# Substitutions in a minibinder against a Pseudomonas DUF4352 protein

The target, a DUF4352 domain-containing protein from Pseudomonas: MKNEFFLSSKQQKDVSGTANVLIDSLAPFNGVVETFVTNGEEVYVIARQQFDATRSGSLMFNFKTDITNGKHDYETGSGLYIFYNLIEKTDDWEKLTPYPAVYGSGTVTVSFDYAKGTLAVEFDLEVQNNSTEPKLKAIGAFRDVSGLEHVKK

The starting minibinder, 70 residues long: LLAPILKNVLALYGLFPFDDDDDYEKEKLKVKVKSNDGEEVEYDVTADVSALEDDDDVATVYVPVNKEKR

This is the structural model for those sequences.
């Protein structure tokens, strides 16, 4: 039996928002924002949905705090990261199947208000587990996100 | 892209690549990464992630479950 490690999940108290994504051939994702944090340089927003006792999904967007509002090409070097994960919990492991967004495949529209700690995001792009799997159309959003928490450096 | 995927995994588990405080001690995480050809490699993501920025094609990441908590 391998040594087991557990990373504690830190639940924010005053975060709110929802997220959805429709990905070709995958079940629809409709999650609740559980993480919305910044260190003053970059921001993470993460939503999660529990599908059943052992399966869940997560959607993450990571970006720089100095992002300009509006439409962005999803490109290498932009500082933009969108990930979808399918998660299956077994007795010994959480098995994550990542679906990173493919650079060059589409756009992300961002409305971020750093001072108010609010966010809305829309994206229309492709995701892909790995290079041997098909690219999948992914259209989604983070909606009504608020409660940005500043984490001490 | 192995490093962005591991950054994503760490964030999902509440570990962010923010600057460390001298009084802060992160919980260590060892993960198993399965590539698209089925090869599995274990990484200590709190120590040596920078050497893993090669163009490995990640299919699955396994994060251990802590059975000591109830």
């Amino acid at each position: 039996m391998k040594n087991e490690f557990f990373l504690s999940s830190k639940q924010q108290k005053d975060v709110s928002g929802t997220a959805n994504v429709l990905i070709d051939s995958l079940a629809p994702f409709n999650g609740v924002v559980e993480t919305f944090v910044t260190n003053g340089e970059e921001v993470y927003v993460i939503a999660r949905q529990q599908f059943d006792a052992t399966r869940s999904g997560s959607l993450m967007f990571n970006f720089k705090t100095d992002i300009t509002n509006g439409k962005h090409d999803y490109e290498t070097g932009s500082g933009l990261y969108i990930f979808y994960n399918l998660i299956e919990k077994t007795d010994d492991w959480e098995k994550l199947t990542p679906y990173p967004a493919v650079y060059g495949s589409g756009t992300v529209t961002v409305s971020f208000d750093y001072a108010k700690g609010t966010l809305a995001v829309e994206f229309d792009l492709e995701v892909q587990n790995n290079s041997t799997e098909p690219k999948l159309k992914a259209i989604g959003a983070f909606r009504d996100v608020s409660g940005l928490e500043h984490v001490k450096k | 892209l192995l490093a962005p995927i591991l950054k994503n995994v760490l964030a999902l588990y509440g570990l962010f690549p923010f600057d460390d405080d001298d009084d802060y001690e992160k919980e260590k995480l060892k993960v198993k990464v399965k590539s698209n050809d089925g090869e599995e490699v274990e990484y200590d993501v709190t120590a040596d992630v920078s050497a893993l920025e090669d163009d490995d094609d990640v299919a699955t990441v396994y994060v251990p479950v802590n059975k000591e908590k109830r």

Nothing was tested at the bench; all structures and effects on binding were computed.

## The site

In the starting model, the binder's first helix lay across target strands bearing Y44, I46, M60, F83 and N85, and the following loop reached target V37, T38 and N39. The binder's third strand and the loop after it paired with target D92, E94 and L96 through backbone hydrogen bonds.

Each trial was compared with the parent sequence, meaning the best design up to that point. Substitutions always refer to the binder.

## Trial 1: F18W/D20S/V65L

The loop substitutions F18W/D20S/V65L were favored by the calculation and carried forward. Tryptophan kept phenylalanine's contacts with target T38, N39, Y44 and V151, and its larger ring also reached V37 and E42. Leucine retained the backbone hydrogen bond to target D92 and added contact with E94, while position 20 had no steady partner before or after. Fuller packing may explain the gain, but this trial could not apportion the credit.

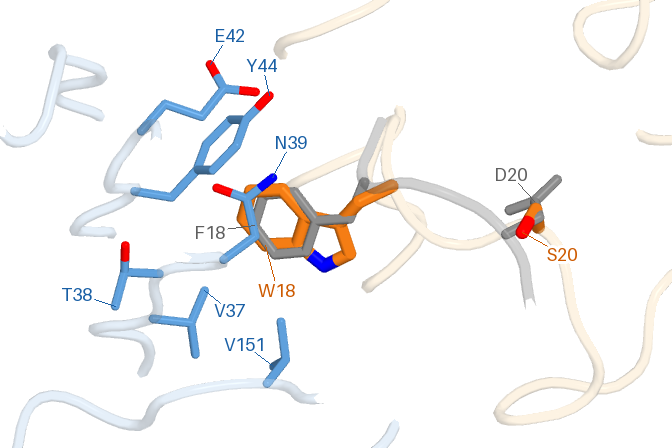
F18W and D20S, with old side chains in gray, new ones in orange, and target V37, T38, N39, E42, Y44 and V151 in blue. Throughout, dashed lines are the polar contacts of just the one model drawn; a bond that most other predictions lack is treated as absent in the text.

## Trial 2: A11M

A11M, in the first helix, gave a poorer predicted binder and was dropped. Like alanine, methionine touched target Y44, finding no new partner, while binder K7 lost its hydrogen bond to target N62. The longer side chain may have disturbed the seating of the helix.

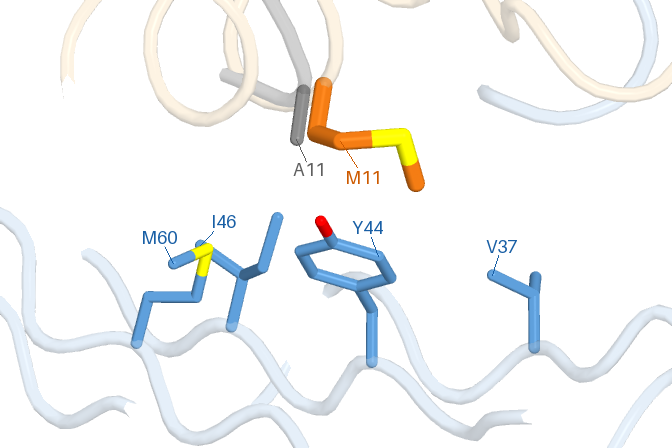
A11M with target V37, Y44, I46 and M60.

## Trial 3: N8D

With N8D, also in the first helix, the modelled interaction got weaker, so the parent sequence stood. Aspartate preserved the contacts with target M60 and F83 and the hydrogen bond to N85. The likely cost was burying a charge beside nonpolar side chains.

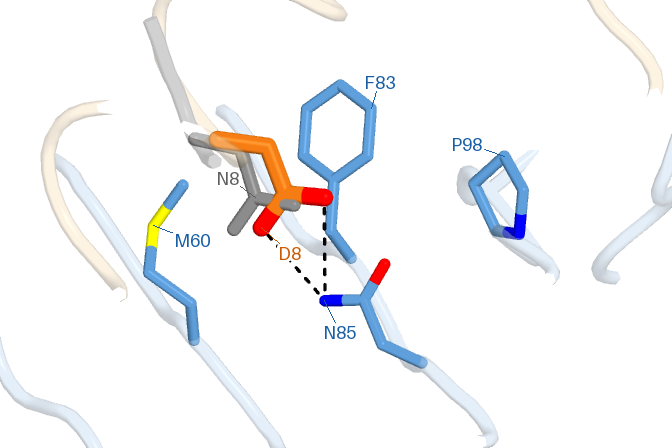
N8D with target M60, F83, N85 and P98.

## Trial 4: L29F

The loop substitution L29F had a negative predicted effect and was discarded. Leucine had rested against target F5, whereas phenylalanine met L7. Binder Y13 and N66 also lost touch with target F5, suggesting that the ring rearranged the target's N-terminal segment.

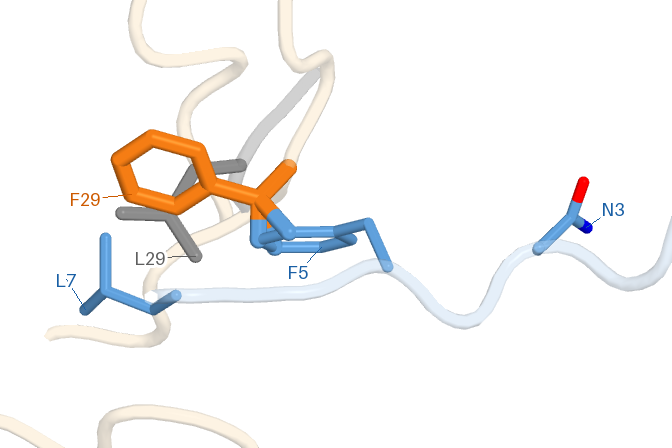
L29F with target N3, F5 and L7.

## Trial 5: V58L

Predicted binding was weaker with V58L, just before the third strand, and valine stayed. It had only grazed target P98, N129 and N130, and leucine grazed P98 and N129. Contacts elsewhere came and went without offering a clear explanation.

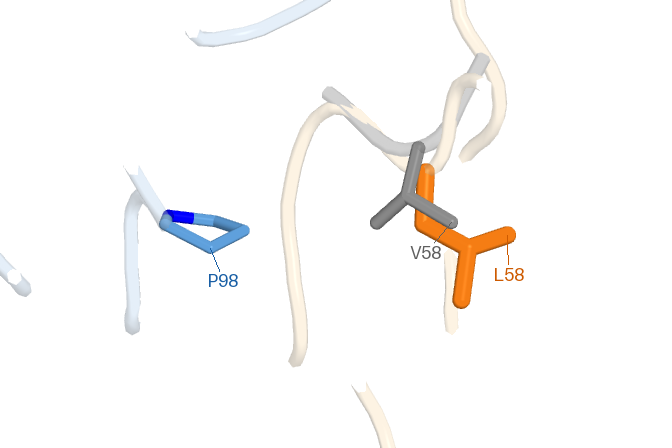
V58L with target P98.

## Trial 6: W18V/E27I

W18V/E27I was disfavored by the calculation and set aside. Valine left the patch around target Y44 for F6 and a backbone hydrogen bond with E4. Position 27, in the second helix, moved from target N3 to L7, and the pose shifted. Losing the broad ring was a plausible cause, though neither substitution was tested alone.

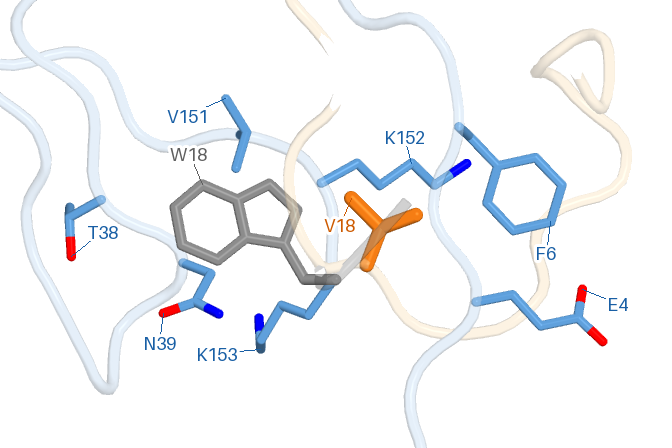
W18V with target E4, F6, T38, N39 and V151.

## Trial 7: E27H

E27H gave a better predicted binder, which became the parent sequence. Glutamate had touched target N3, while histidine lay against F6. An aromatic, largely neutral side chain may suit that nonpolar neighbor, although later models placed the histidine beside target L7.

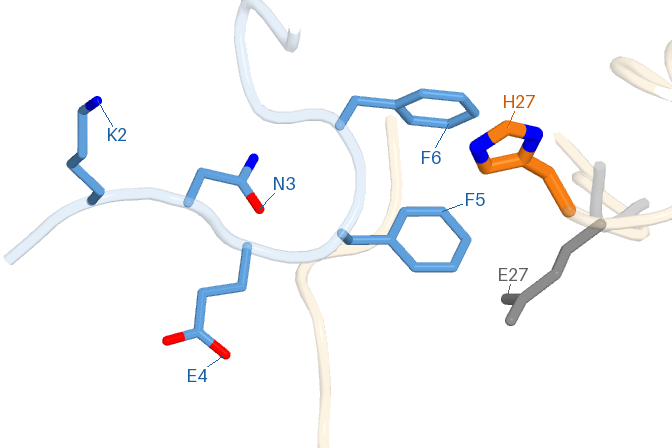
E27H with target K2, N3, E4, F5 and F6.

## Trial 8: L1M/A59G

L1M/A59G made the modelled interaction much weaker and was not kept. The binder's first residue had no lasting target contact in either form. In the third strand, glycine preserved alanine's backbone hydrogen bond to target N129. Glycine's flexibility may have loosened the strand, but this trial did not separate the substitutions.

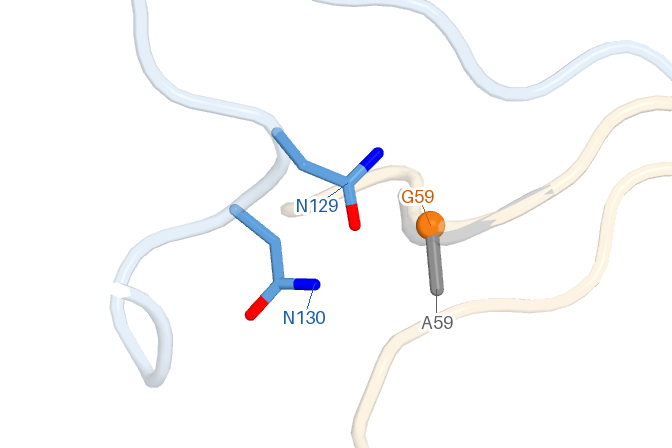
A59G with target N129 and N130.

## Trial 9: W18F

The reversion W18F was strongly disfavored by the calculation, so tryptophan remained. Phenylalanine kept most of the same neighbors but no longer reached target E42, and the binder shifted. Because this substitution came alone, it showed that tryptophan mattered in this background, probably by covering more of the patch.

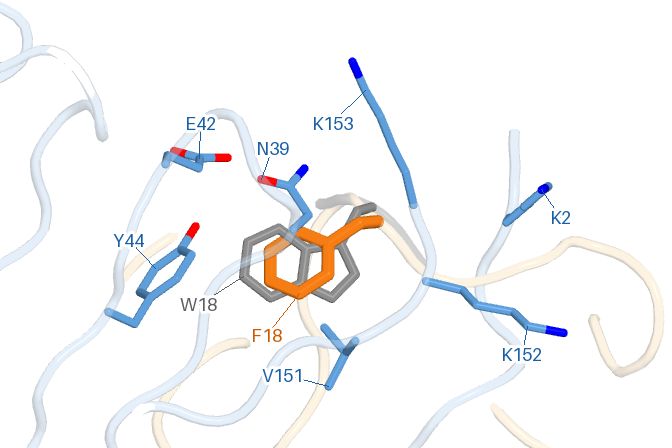
W18F with target N39, E42, Y44 and V151.

## Trial 10: L1M/P64D

L1M/P64D produced a far poorer predicted binder and was dropped. Methionine again found no steady partner. Aspartate, at the end of the third strand, touched target W93 as proline had, but the pose changed. Proline's rigid, nonpolar ring may both shape the backbone and suit tryptophan better than a carboxylate does, though its role was not isolated.

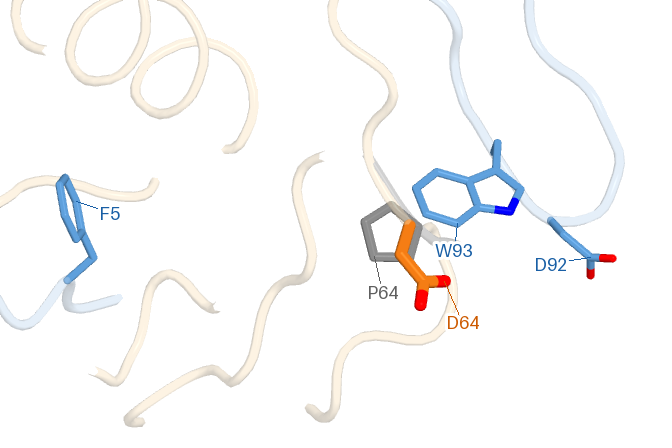
P64D with target F5, D92 and W93.

## Trial 11: N8Q/N36A

Predicted binding was stronger with N8Q/N36A, and both entered the parent sequence. Glutamine stayed against target M60 and F83 and made a hydrogen bond to N85, which asparagine had made in earlier models but lacked in the immediate parent. In a binder loop, alanine kept contact with target N130 and gave up T132. Glutamine's longer reach may have helped, but either substitution could have been responsible.

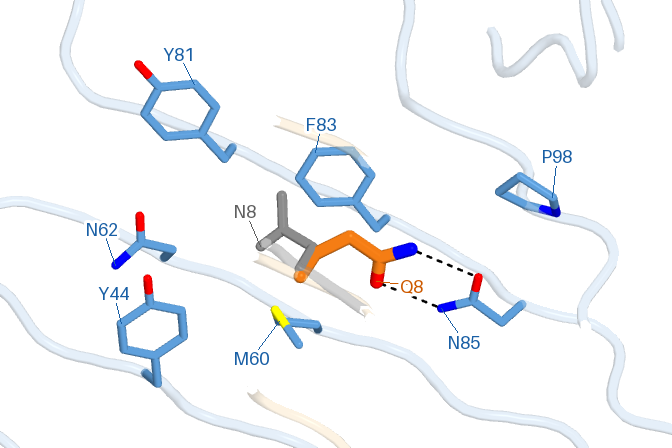
N8Q with target M60, F83 and N85.

## Trial 12: A11L

The predicted effect of A11L was negative, and alanine was retained. Alanine had touched target Y44 and M60, but leucine met only Y44, and neighboring binder L12 lost target I46. Together with A11M, this suggested little spare room beneath the helix.

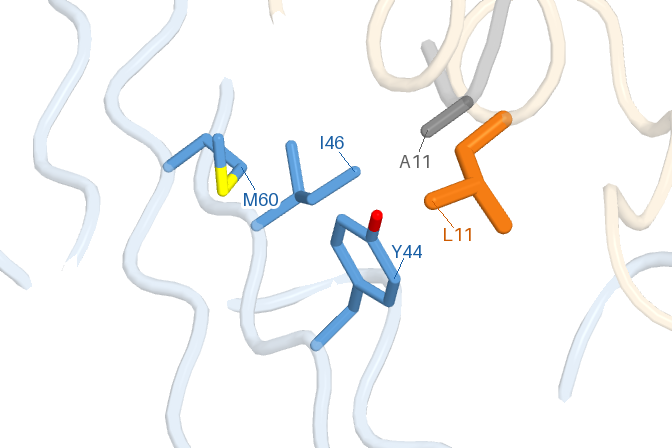
A11L with target Y44, I46 and M60.

## Trial 13: Q8G/L12K/L65V

With Q8G/L12K/L65V, predicted binding was much weaker, and the parent sequence stood. Glycine lost the hydrogen bond to target N85, and valine lost contact with target E94. In the first helix, leucine had nestled among target I46, S58, M60 and N85. Lysine instead touched target I87 and formed a salt bridge with E94, but lay near the positively charged R48. The pose shifted, and the salt bridge apparently could not offset the combined losses.

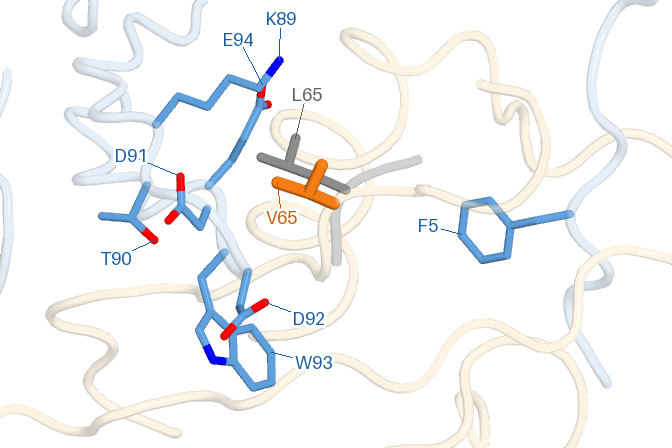
L65V with target K89, D92, W93 and E94.

## Trial 14: W18F/H27E/V58N

The calculation strongly disfavored W18F/H27E/V58N, and none was kept. In a shifted pose, phenylalanine touched target F6 and V151, abandoning the rest of tryptophan's patch. Position 27 still met target L7, and position 58 remained peripheral. The result agreed with the earlier single substitutions at positions 18 and 27, leaving the effect of V58N unknown.

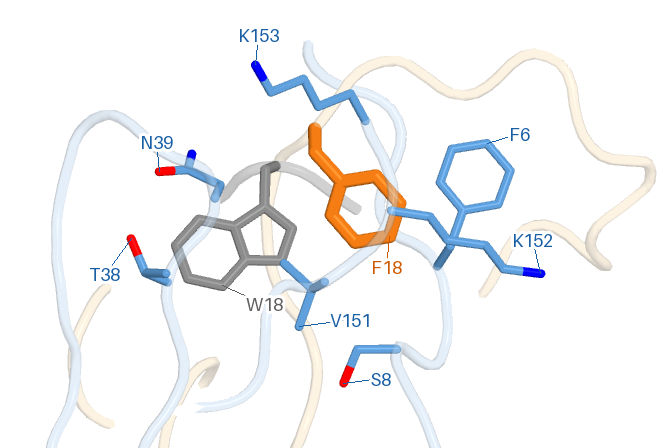
W18F with target F6, T38, N39 and V151.

## Trial 15: A59G

A59G alone had a large negative predicted effect and was discarded. The backbone hydrogen bond to target N129 survived, so the contacts did not explain the loss. Glycine allows many more backbone conformations, which may have made the strand costlier to order. This substitution could also have accounted for trial 8.

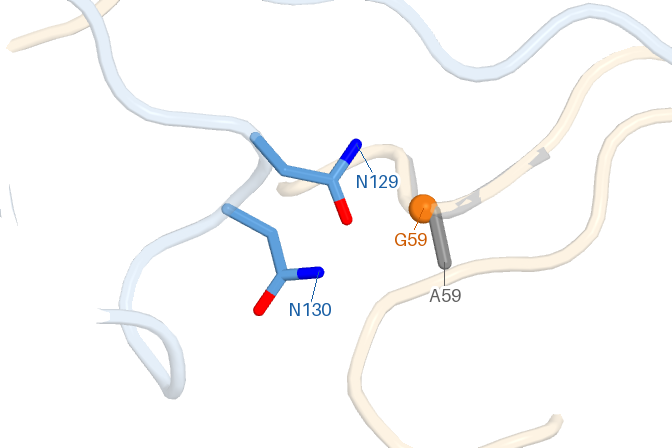
A59G with target N129 and N130.

## Trial 16: L12T/Y13W/W18N

L12T/Y13W/W18N gave a much poorer predicted binder and was set aside. The binder could not be placed reliably, so its new contacts were unknown. Smaller polar residues replaced both the leucine beside target I46 and M60 and the tryptophan beside target Y44, plausibly removing too much nonpolar surface at once.

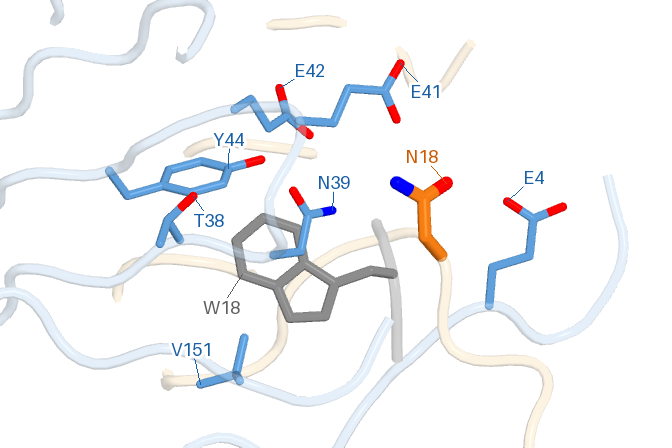
W18N with target T38, N39, E42, Y44 and V151.

## Trial 17: Y13I/K67Q/E68D

The modelled interaction got weaker with Y13I/K67Q/E68D, leaving the parent sequence unchanged. Tyrosine, in the first helix, had touched target L7 and L96 and hydrogen-bonded to E94, whereas isoleucine met only F5. In the binder's tail, glutamine lost lysine's salt bridge to target D92 and hydrogen bond to the D91 backbone. Aspartate avoided glutamate's close approach to the like-charged target E4, but any relief seemed insufficient.

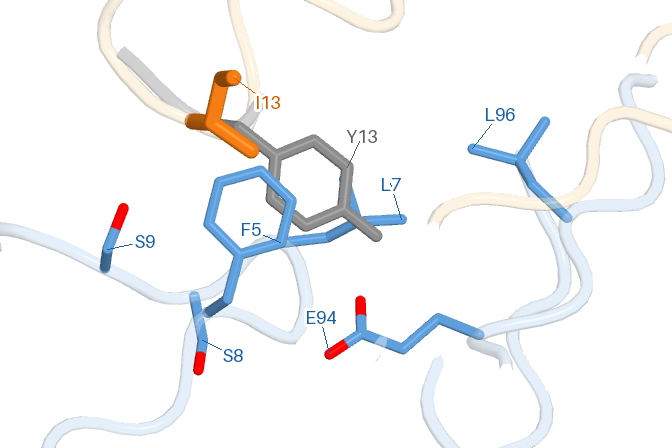
Y13I with target F5, L7, E94 and L96.

## Trial 18: Y13W/N66W/K67H

Y13W/N66W/K67H was disfavored by the calculation and not adopted. At position 13, tryptophan lay against target F5 and L7, losing E94 and L96. In the tail, position 66 moved from target F6 to F5, and histidine met target K2 instead of D91 and D92. As in trial 17, losing polar links to this edge of the target may have been costly.

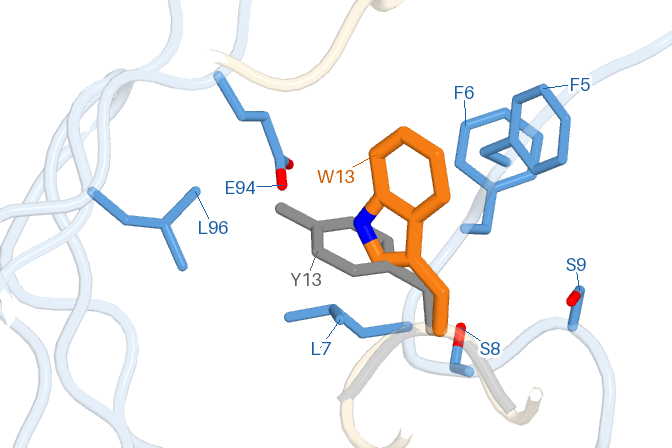
Y13W with target F5, L7, E94 and L96.

## The resulting design

The best design came from trial 11: LLAPILKQVLALYGLFPWDSDDDYEKHKLKVKVKSADGEEVEYDVTADVSALEDDDDVATVYVPLNKEKR

It carried N8Q/F18W/D20S/E27H/N36A/V65L and was a far better predicted binder than the starting design, with a confidently modelled interface.

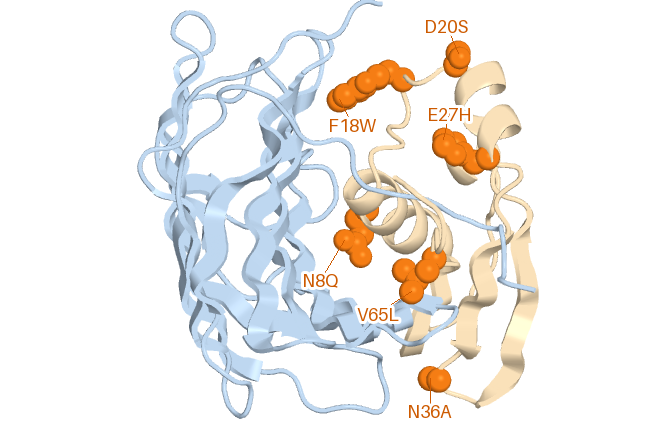
The final complex, with the target in pale blue, the binder in pale orange, and side chains that differ from the start as orange spheres.

## What this target wants from a binder

The predictions favored a closely seated first helix, with a neutral amide at binder position 8 facing target M60, F83 and N85, and a small alanine at 11. They also favored tryptophan at 18 over the patch around target Y44, histidine rather than glutamate at 27, leucine at 29, valine at 58 and alanine at 59. Backbone hydrogen bonds from binder positions 61, 63 and 65 held the target's edge in both the starting and final models.

Support for the other preferences came only from combined substitutions: leucine at 12 and 65, proline at 64, tyrosine at 13 to hydrogen-bond with target E94, and lysine at 67 to pair with target D92.

The predictions argued against extra bulk at 11, 29 or 58, a smaller side chain at 18, glycine at 59, and a negative charge at 8. With less certainty, they also argued against charges at 12 and 64.